The binder covers a mostly helical face of the DNA/RNA-binding protein Alba from a Candidatus Bathyarchaeota archaeon, where nonpolar side chains lie among polar and positively charged ones. It is an antibody Fv, and each of its chains, like the target, is numbered sequentially.

Target sequence: MEALGEVFIGKKPAMNYVSAALLQLAEKSKICVKARGRMIAKAVTVAEMIKRFNKNIDVESIKIGSEERTAENAGRTRYVSIIEILLSKKEA

Starting design: VH: EVQLLESGGGLVQPGGSLRLSCAASGFTVRKSLMSWVRQAPGKGLEWVSAIFPGGDNTYYADSVKGRFTISRDNSKNTLYLQMNSLRAEDTAVYYCAKMYFGEDPQDFWGQGTLVTVSS VL: DIVMTQSPDSLAVSLGERATINCKSSQSLLVDDPDTTLLAWYQQKPGQPPKLLIYWASNRASGVPDRFSGSGSGTDFTLTISSLQAEDVAVYYCQQMRDPPFTFGQGTKVEIK

In silico complex, binder last:
């Protein structure tokens, strides 16, 4: 059984990610909304919109952190902020 | 080719019940945002109910809450509207619709089925 | 519930001229993503079911001619027909999709003057 789906937040309108998440939740018990850097605020927006259209879903956990990135053309190490918002079906 | 065919409309007395059916082809009802929208004769559109893909996430207009129930039968690819405690103001053409959702910028509507609630 | 109010109730426009229809929501339709304003416009020609014209306030649905455009944000929205054609005689409805119930405006009838 596929327990966990994923949606990676990018430049498309938020509703594209919301609809993808809602469709995955038809087959999966949990969905993780993931974003990096400037997309983190959008991930929160998407998570809240998912809850608006699926009253049986709530935030289970939120992970924040940093990922190390090495710029290929300069050799510099950079850190980018990340968020992972885990949404799951409520237990009554 | 997408088709939506409503049926089950007719004349019913106040307080009565009807069940509308919407047989769908060309797409999967379970994976779609489906709605019932009604239009009283000579009047505008009124959103009645929707069911979201996959689950039992259903929503209703305040005017029909507690009286109407949207459902689907995935094995028959068919959407239903159970209408109880009908009132004269429920008289309308009832449309079954597949609403646009996410990256699909198209909607599809049936031809409608007339429900008349009259003594 | 979010109330959608259209103006005018009816509009007569000469062929080839611009038609402008306004829609106002009782609550903001903004989310924290400016590309996602959950407002749609529908066209209903006489004797036909409705058809989607515009989604997310400003995006044309598949097969919709370029003369149709949507604009606005927040609470104030506009549908524009840049050069009215005979086939555009219809009633036009806005619908908000931010919060269930997904309410429609009362409609605007467009006729040829």
């Amino acid at each position: 059984m596929e327990a966990l789906g994923e949606v990676f937040i990018g430049k498309k309108p938020a509703m594209n990610y919301v609809s993808a998440a809602l469709l995955q939740l038809a087959e999966k018990s949990k969905i993780c909304v993931k974003a990096r850097g400037r997309m983190i605020a959008k991930a929160v927006t998407v998570a809240e919109m998912i809850k608006r259209f699926n009253k049986n879903i709530d935030v289970e956990s939120i992970k924040i952190g940093s990922e190390e990135r090495t710029a290929e053309n300069a050799g510099r190490t950079r850190y980018v902020s990340i968020i992972e918002i885990l949404l799951s079906k409520k237990e009554a | 080719e997408v088709q939506l065919l409503e049926s089950g409309g007719g004349l019913v007395q106040p307080g009565g019940s009807l069940r509308l059916s919407c047989a769908a082809s060309g797409f999967t009802v379970r994976k779609s945002l489906m709605s019932w929208v009604r239009q009283a004769p000579g009047k505008g559109l009124e959103w009645v109910s929707a069911i979201f893909p996959g689950g039992d996430n259903t929503y209703y207009a305040d005017s029909v809450k507690g009286r109407f129930t949207i459902s689907r039968d995935n094995s028959k690819n068919t959407l239903y509207l159970q209408m109880n405690s009908l009132r004269a103001e429920d008289t309308a053409v009832y449309y079954c619709a597949k609403m646009y959702f996410g990256e699909d910028p198209q909607d599809f509507w049936g031809q409608g089925t007339l429900v008349t609630v009259s003594s | 519930d979010i109330v959608m109010t259209q103006s005018p109730d009816s509009l007569a426009v000469s062929l080839g001229e611009r038609a402008t229809i306004n829609c106002k929501s009782s609550q903001s339709l903004l989310v924290d993503d400016p590309d996602t304003t959950l407002l749609a416009w529908y066209q209903q020609k006489p004797g036909q079911p409705p058809k989607l014209l515009i989604y997310w306030a400003s995006n044309r649905a598949s097969g919709v001619p370029d003369r149709f455009s949507g604009s606005g944000s927040g609470t104030d929205f506009t549908l524009t027909i840049s050069s009215l054609q005979a086939e555009d005689v219809a009633v036009y409805y806005c619908q908000q999709m931010r919060d269930p119930p997904f309410t429609f405006g009362q409609g605007t009838k467009v006729e040829i003057k």

Every structure and every verdict on binding here comes from computation, not measurement. Each variant is built on the best design so far, called the template, and compared with it. Binder residues are marked heavy-chain or light-chain; all others belong to the target.

Problem: What does light-chain R98S, in CDR-L3, do to the complex?

Solution: Predicted stability stays about the same, and the template stands. Light-chain Arg98 sits near the target's Arg52, an unfavorable pairing of like charges. Serine removes that pairing and hydrogen-bonds to Arg52, while heavy-chain Tyr59 loses its packing on Lys55. The new bonds bring no evident net benefit.

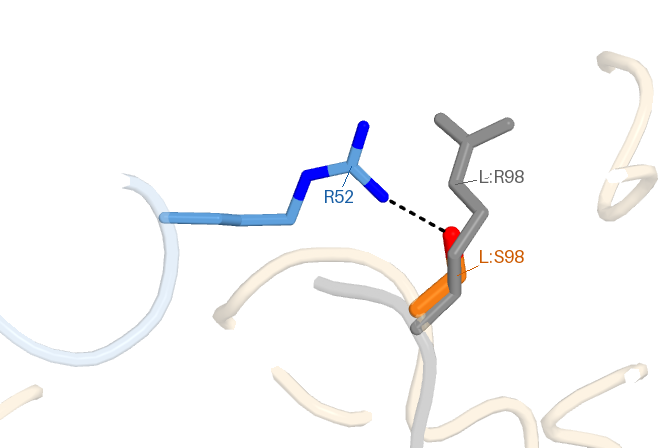
Light-chain R98S beside Arg52, with the old side chain in gray, the new one in orange and the target in blue. Throughout, dashed lines are the polar contacts of just the one model drawn; the text follows the consensus of the predictions, so the two can differ.

Problem: How does heavy-chain F52W/Y59F, which swaps aromatic residues in CDR-H2, fare?

Solution: The pair is predicted to make little difference and is not kept. Heavy-chain Phe52 packs against Phe53, and the larger tryptophan also reaches Met15 and Leu22. At heavy-chain 59, phenylalanine lies against Phe53 and Lys55 but lacks the tyrosine's hydrogen bond to the Phe53 backbone. A gain and a loss may cancel.

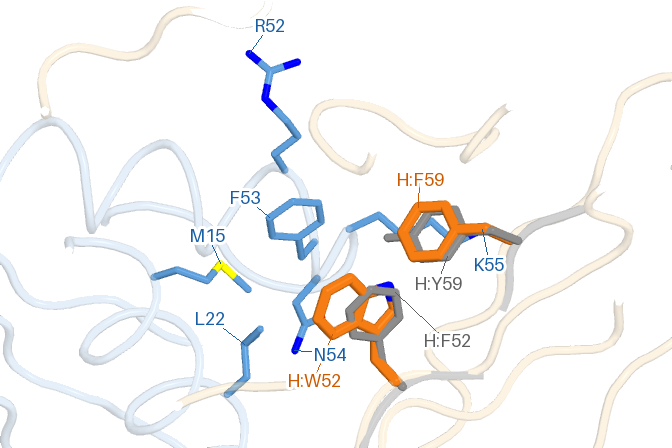
Heavy-chain F52W/Y59F with Met15, Leu22 and the stretch from Arg52 to Lys55.

Problem: What follows from light-chain M97V, a shorter, branched residue in CDR-L3?

Solution: The modelled complex is about as stable as before, so methionine stays. Both side chains only graze Phe53, which probably leaves little to gain or lose.

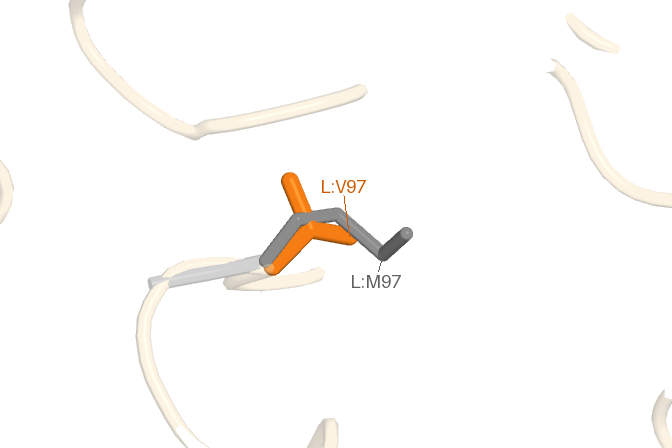
Light-chain M97V, with no target residue near enough to be drawn.

Problem: What happens when light-chain R98Y puts an aromatic ring in CDR-L3?

Solution: This change is predicted to stabilize the complex, and the variant becomes the template. Tyrosine packs against Arg52 where arginine brought a like charge. Serine also removed the charge, without benefit, so the ring's broad contact is the likelier source of the gain. Nearby, light-chain Asp99 switches its salt bridge from Arg52 to Lys55, and light-chain Asp32 leaves Thr45.

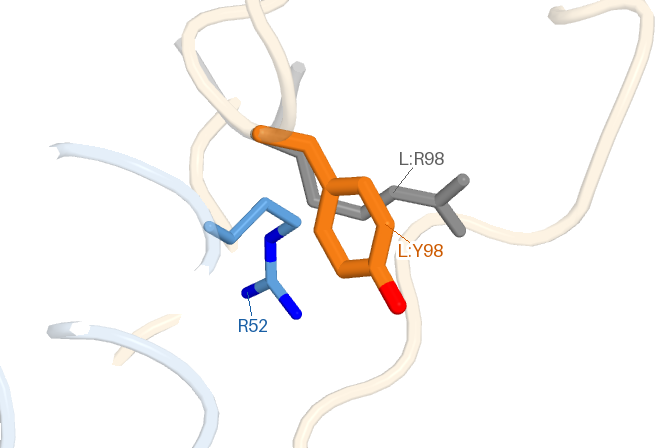
Light-chain R98Y next to Arg52.

Problem: How does the complex respond to heavy-chain G54F with light-chain F102L, in CDR-H2 and CDR-L3?

Solution: Together they are predicted to destabilize it greatly, and both are dropped. Heavy-chain Gly54 hardly reaches Ala26, whereas phenylalanine rests on Leu23 and Ala26. Light-chain Phe102 packs against Phe53, but leucine holds no steady contact. Heavy-chain Phe52 also loses Leu22. Either the missing ring or a disturbed CDR-H2 could be responsible.

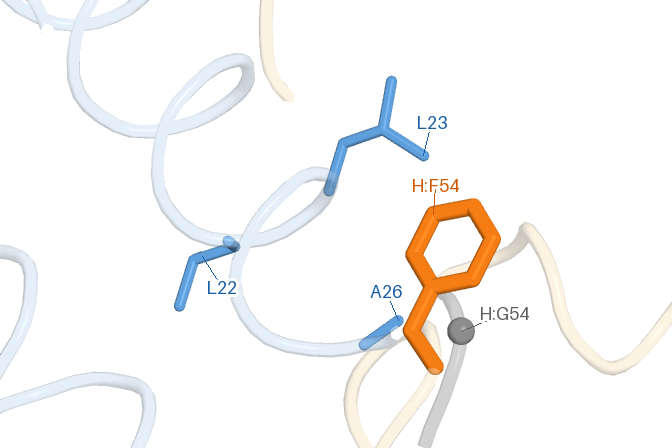
Heavy-chain G54F with Leu22, Leu23 and Ala26.

Problem: Does heavy-chain P53L, in CDR-H2, alter stability?

Solution: The prediction is essentially unchanged, and proline is retained. Proline packs on Leu23, and leucine covers Leu22 as well. However, heavy-chain Phe52 loses Leu22, and heavy-chain Asn57 and Tyr59 give up contacts with Phe53, which heavy-chain Phe101 now touches. Packing seems to be redistributed more than increased.

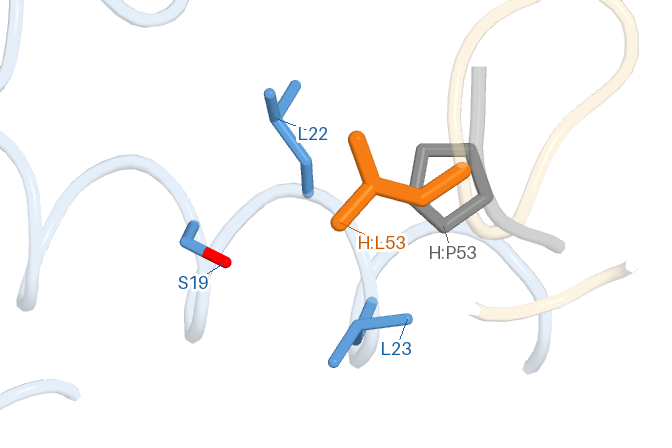
Heavy-chain P53L with Ser19, Leu22 and Leu23.

Problem: What comes of pairing heavy-chain G102T, in CDR-H3, with light-chain Y98K?

Solution: The variant is predicted to destabilize the complex and is set aside. Threonine, like the glycine before it, only brushes the target around Ser19. Lysine gives up the tyrosine's packing on Arg52 and returns a positive charge to its neighborhood. That is a plausible cost, though the changes are not separated, and heavy-chain Glu103 and light-chain Asp33 also lose their bonds to Lys12 and Ala14, respectively.

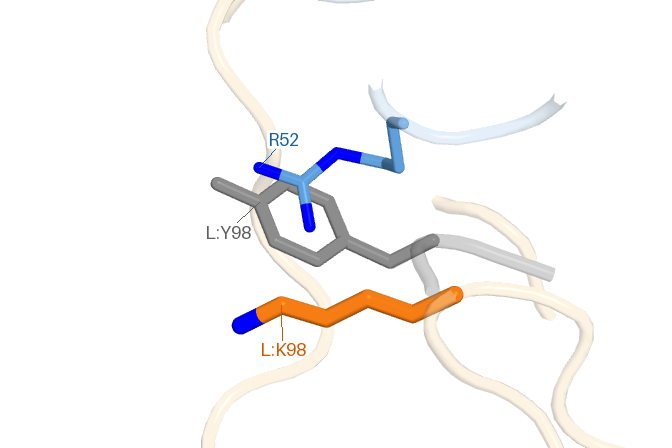
Light-chain Y98K beside Arg52.

Problem: What is the effect of light-chain D33L, a nonpolar replacement in CDR-L1?

Solution: Leucine is predicted to destabilize the complex, so aspartate stays. Light-chain Asp33 packs against Ala14 and hydrogen-bonds to its backbone. Leucine makes only glancing contact with Ala14, Ala41, Lys42 and Thr45. Its side chain cannot accept a hydrogen bond or complement the lysine's charge, and it apparently offers no snug fit in return.

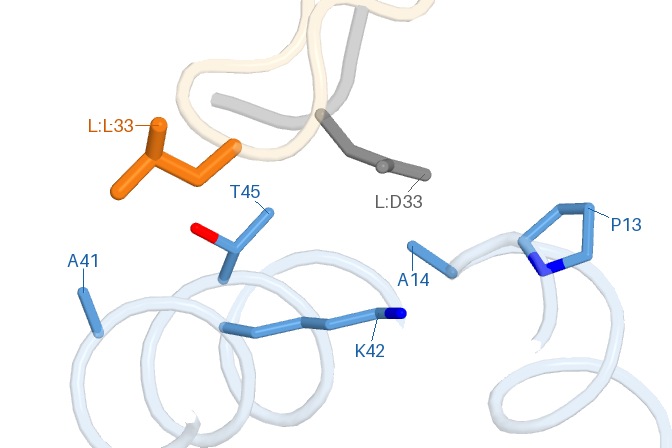
Light-chain D33L among Pro13, Ala14, Ala41, Lys42 and Thr45.

Problem: Where does heavy-chain N57D/Y59T, in CDR-H2, leave the design?

Solution: Predicted stability falls, and the template is unchanged. Aspartate trades the asparagine's hydrogen bond to the Phe53 backbone for one to Asn54 and a salt bridge with Lys89. Heavy-chain Tyr59 packs against Phe53 and Lys55 and bonds to their backbones, all of which the short threonine forfeits. The new salt bridge does not appear to cover these losses.

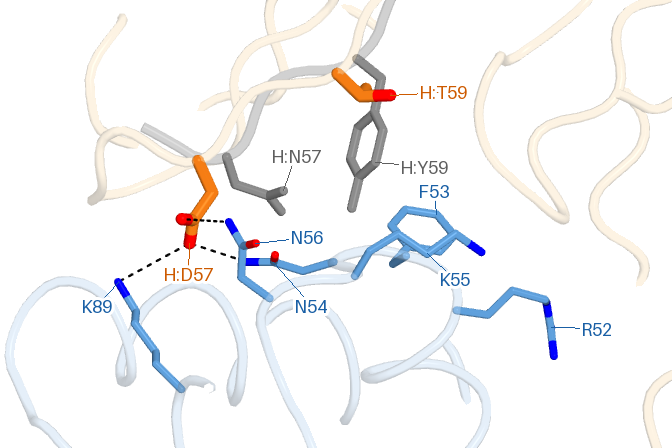
Heavy-chain N57D/Y59T with Lys89 and the stretch from Arg52 to Asn56.

Problem: And what of heavy-chain N57S on its own?

Solution: It is predicted to destabilize the complex and is not adopted. Asparagine bonds to the Phe53 backbone and packs against Asn54. Serine bonds to Asn54 and the Lys55 backbone instead, without that packing, while light-chain Asp99 moves its salt bridge back to Arg52. The particular fit of the amide may matter more than hydrogen bonding as such.

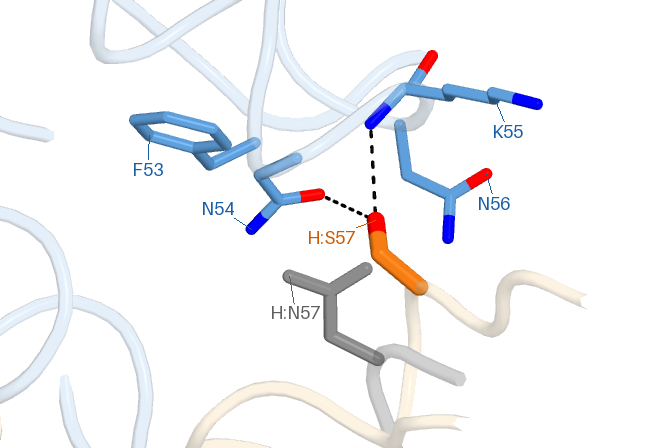
Heavy-chain N57S with Phe53, Asn54, Lys55 and Asn56.

Problem: How does heavy-chain G54P, which stiffens CDR-H2, turn out?

Solution: The model predicts a less stable complex, so glycine remains. Proline packs against Leu25 and Ala26, where glycine scarcely made contact, and light-chain Leu38 gains Phe53. These contacts do not explain the loss. Perhaps the loop needs a backbone shape that glycine adopts most easily, which would also fit the earlier variant with phenylalanine here.

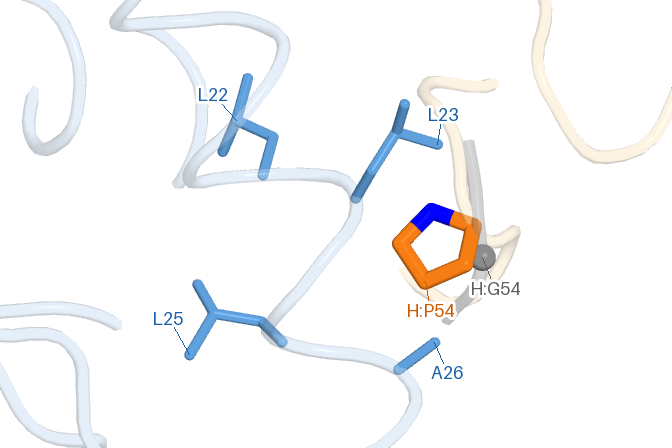
Heavy-chain G54P with Leu22, Leu23, Leu25 and Ala26.

Problem: What does adding a hydroxyl through heavy-chain F52Y do?

Solution: The change is predicted to destabilize the complex and is discarded. Both rings pack against Leu22 and Phe53, so the contacts offer no clear cause. One possibility is that the hydroxyl sheds water in this nonpolar spot without finding a partner, a cost that the differently shaped tryptophan might avoid.

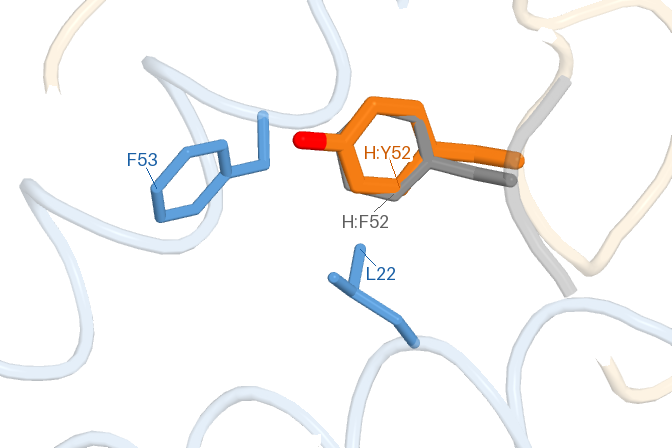
Heavy-chain F52Y with Leu22 and Phe53.

Problem: What results from heavy-chain G102T together with light-chain D33E?

Solution: This combination lowers predicted stability, and neither change is kept. Threonine now packs against Asn16, which glycine only skims. Glutamate loses the aspartate's hold on Ala14 and just brushes Lys42 and Thr45. Heavy-chain Glu103 also parts from Lys12, and light-chain Asp35 from Pro13. Either change could be the cause.

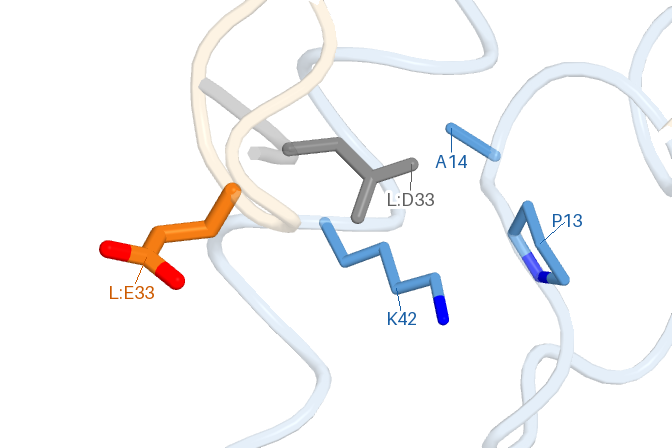
Light-chain D33E with Pro13, Ala14 and Lys42.

Problem: How does heavy-chain P53L behave alongside light-chain F102V?

Solution: The two are predicted to destabilize the complex, leaving the template in place. Leucine extends the proline's contact with Leu23 to Ser19 and Leu22, while valine loses the phenylalanine's packing on Phe53. Since P53L alone is about neutral on this template, the loss of the light-chain ring is the likely cause.

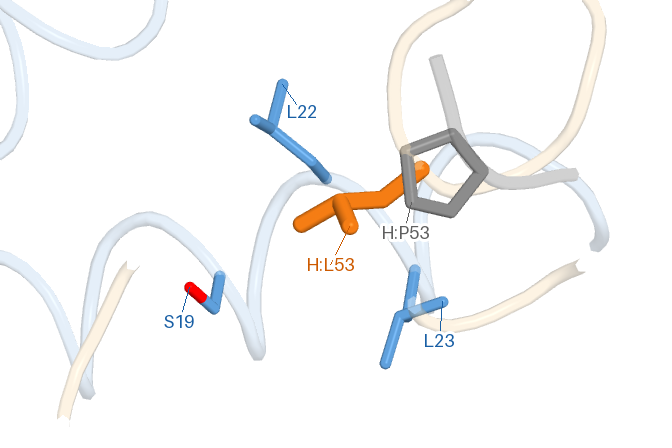
Heavy-chain P53L against Ser19, Leu22 and Leu23.

Problem: What does heavy-chain R30N/E103P, in CDR-H1 and CDR-H3, do?

Solution: The pair is predicted to stabilize the complex, and both changes enter the template. Heavy-chain Arg30 forms a salt bridge with Glu27, whereas asparagine has no lasting contact. Heavy-chain Glu103 pairs with Lys12 and hydrogen-bonds to Asn16, whereas proline only skims Asn16 and Ser19. Elsewhere, heavy-chain Asp56 gains a backbone hydrogen bond with Asn56, and light-chain Leu38 packs against Phe53.

The lost contacts do not explain the gain. Exposed salt bridges are often worth little, and proline may steady CDR-H3, but neither change can be credited alone.

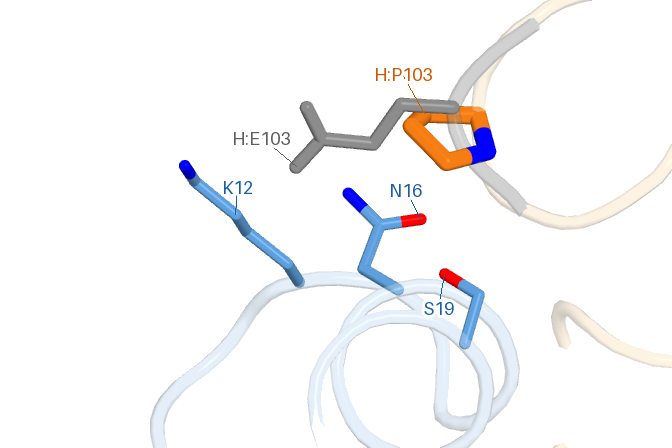
Heavy-chain E103P with Lys12, Asn16 and Ser19.

Problem: What does light-chain D33E do by itself on this template?

Solution: Predicted stability hardly moves, and aspartate is retained. Here aspartate packs on Ala14, bonds to its backbone and forms a salt bridge with Lys42. Glutamate loses those bonds but packs against Ala14, Lys42 and Thr45, while light-chain Thr36 loses its own bond to Ala14. Keeping the negative charge and a close fit may be enough.

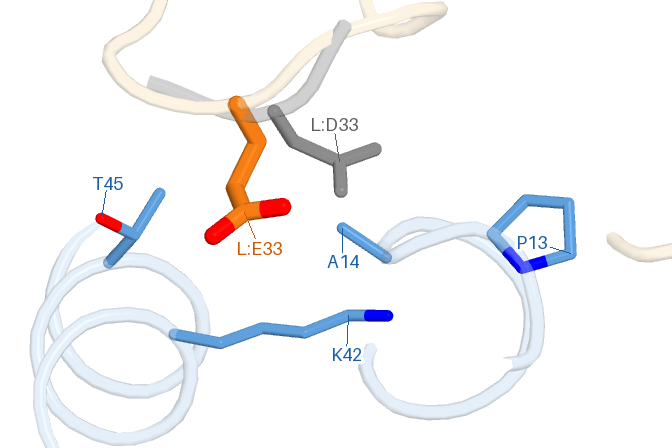
Light-chain D33E with Pro13, Ala14, Lys42 and Thr45.

Problem: What happens with light-chain Y98V, a small nonpolar residue in place of the ring?

Solution: Valine is predicted to destabilize the complex severely, so tyrosine stays. Tyrosine packs against Arg52 and makes a backbone hydrogen bond with it, while valine hardly reaches Arg52 or Phe53. Other contacts go too, including light-chain Asp33 with Lys42 and light-chain Thr36 with Met15. Being uncharged seems insufficient at this position.

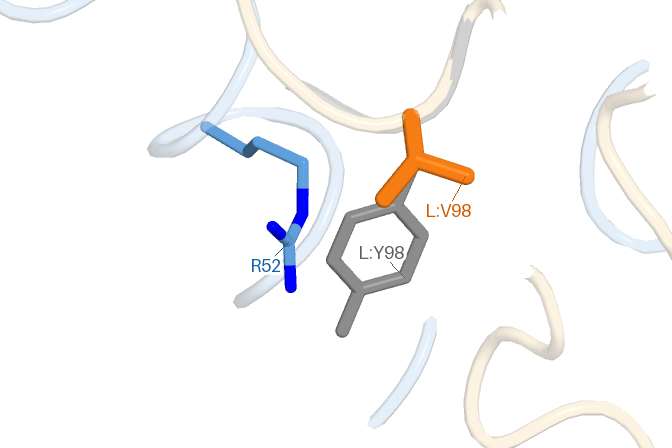
Light-chain Y98V beside Arg52.

The best design overall carries heavy-chain R30N/E103P and light-chain R98Y. It is predicted to form a far more stable complex than the starting design, and its interface is modelled with confidence.

Final design: VH: EVQLLESGGGLVQPGGSLRLSCAASGFTVNKSLMSWVRQAPGKGLEWVSAIFPGGDNTYYADSVKGRFTISRDNSKNTLYLQMNSLRAEDTAVYYCAKMYFGPDPQDFWGQGTLVTVSS VL: DIVMTQSPDSLAVSLGERATINCKSSQSLLVDDPDTTLLAWYQQKPGQPPKLLIYWASNRASGVPDRFSGSGSGTDFTLTISSLQAEDVAVYYCQQMYDPPFTFGQGTKVEIK

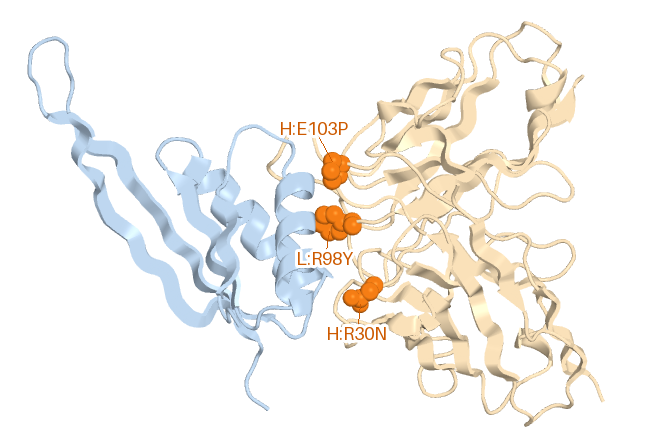
The whole final complex, with the target in pale blue, the binder in pale orange and side chains that differ from the start as orange spheres.

The predictions favor a binder that covers the target's nonpolar patch with rings. Heavy-chain Phe52 and Tyr59 and light-chain Phe102 surround Phe53, while heavy-chain Phe101 and light-chain Trp56, neither of them varied, cover Met15 and its neighbors. Against Arg52, the preferred residue is tyrosine at light-chain 98.

At the polar edges, the predictions favor asparagine at heavy-chain 57, bonded to the Phe53 backbone, and an acidic residue at light-chain 33, near Ala14 and Lys42. They also favor glycine at heavy-chain 54, and asparagine at heavy-chain 30 together with proline at heavy-chain 103.

They argue against a positive charge or valine at light-chain 98, a hydroxyl on heavy-chain Phe52, and leucine at light-chain 33. Less firmly, because these changes come only in pairs, they discourage shrinking light-chain Phe102 or heavy-chain Tyr59, or putting threonine at heavy-chain 102. An extra contact or salt bridge alone is no assurance of better predicted binding on this surface.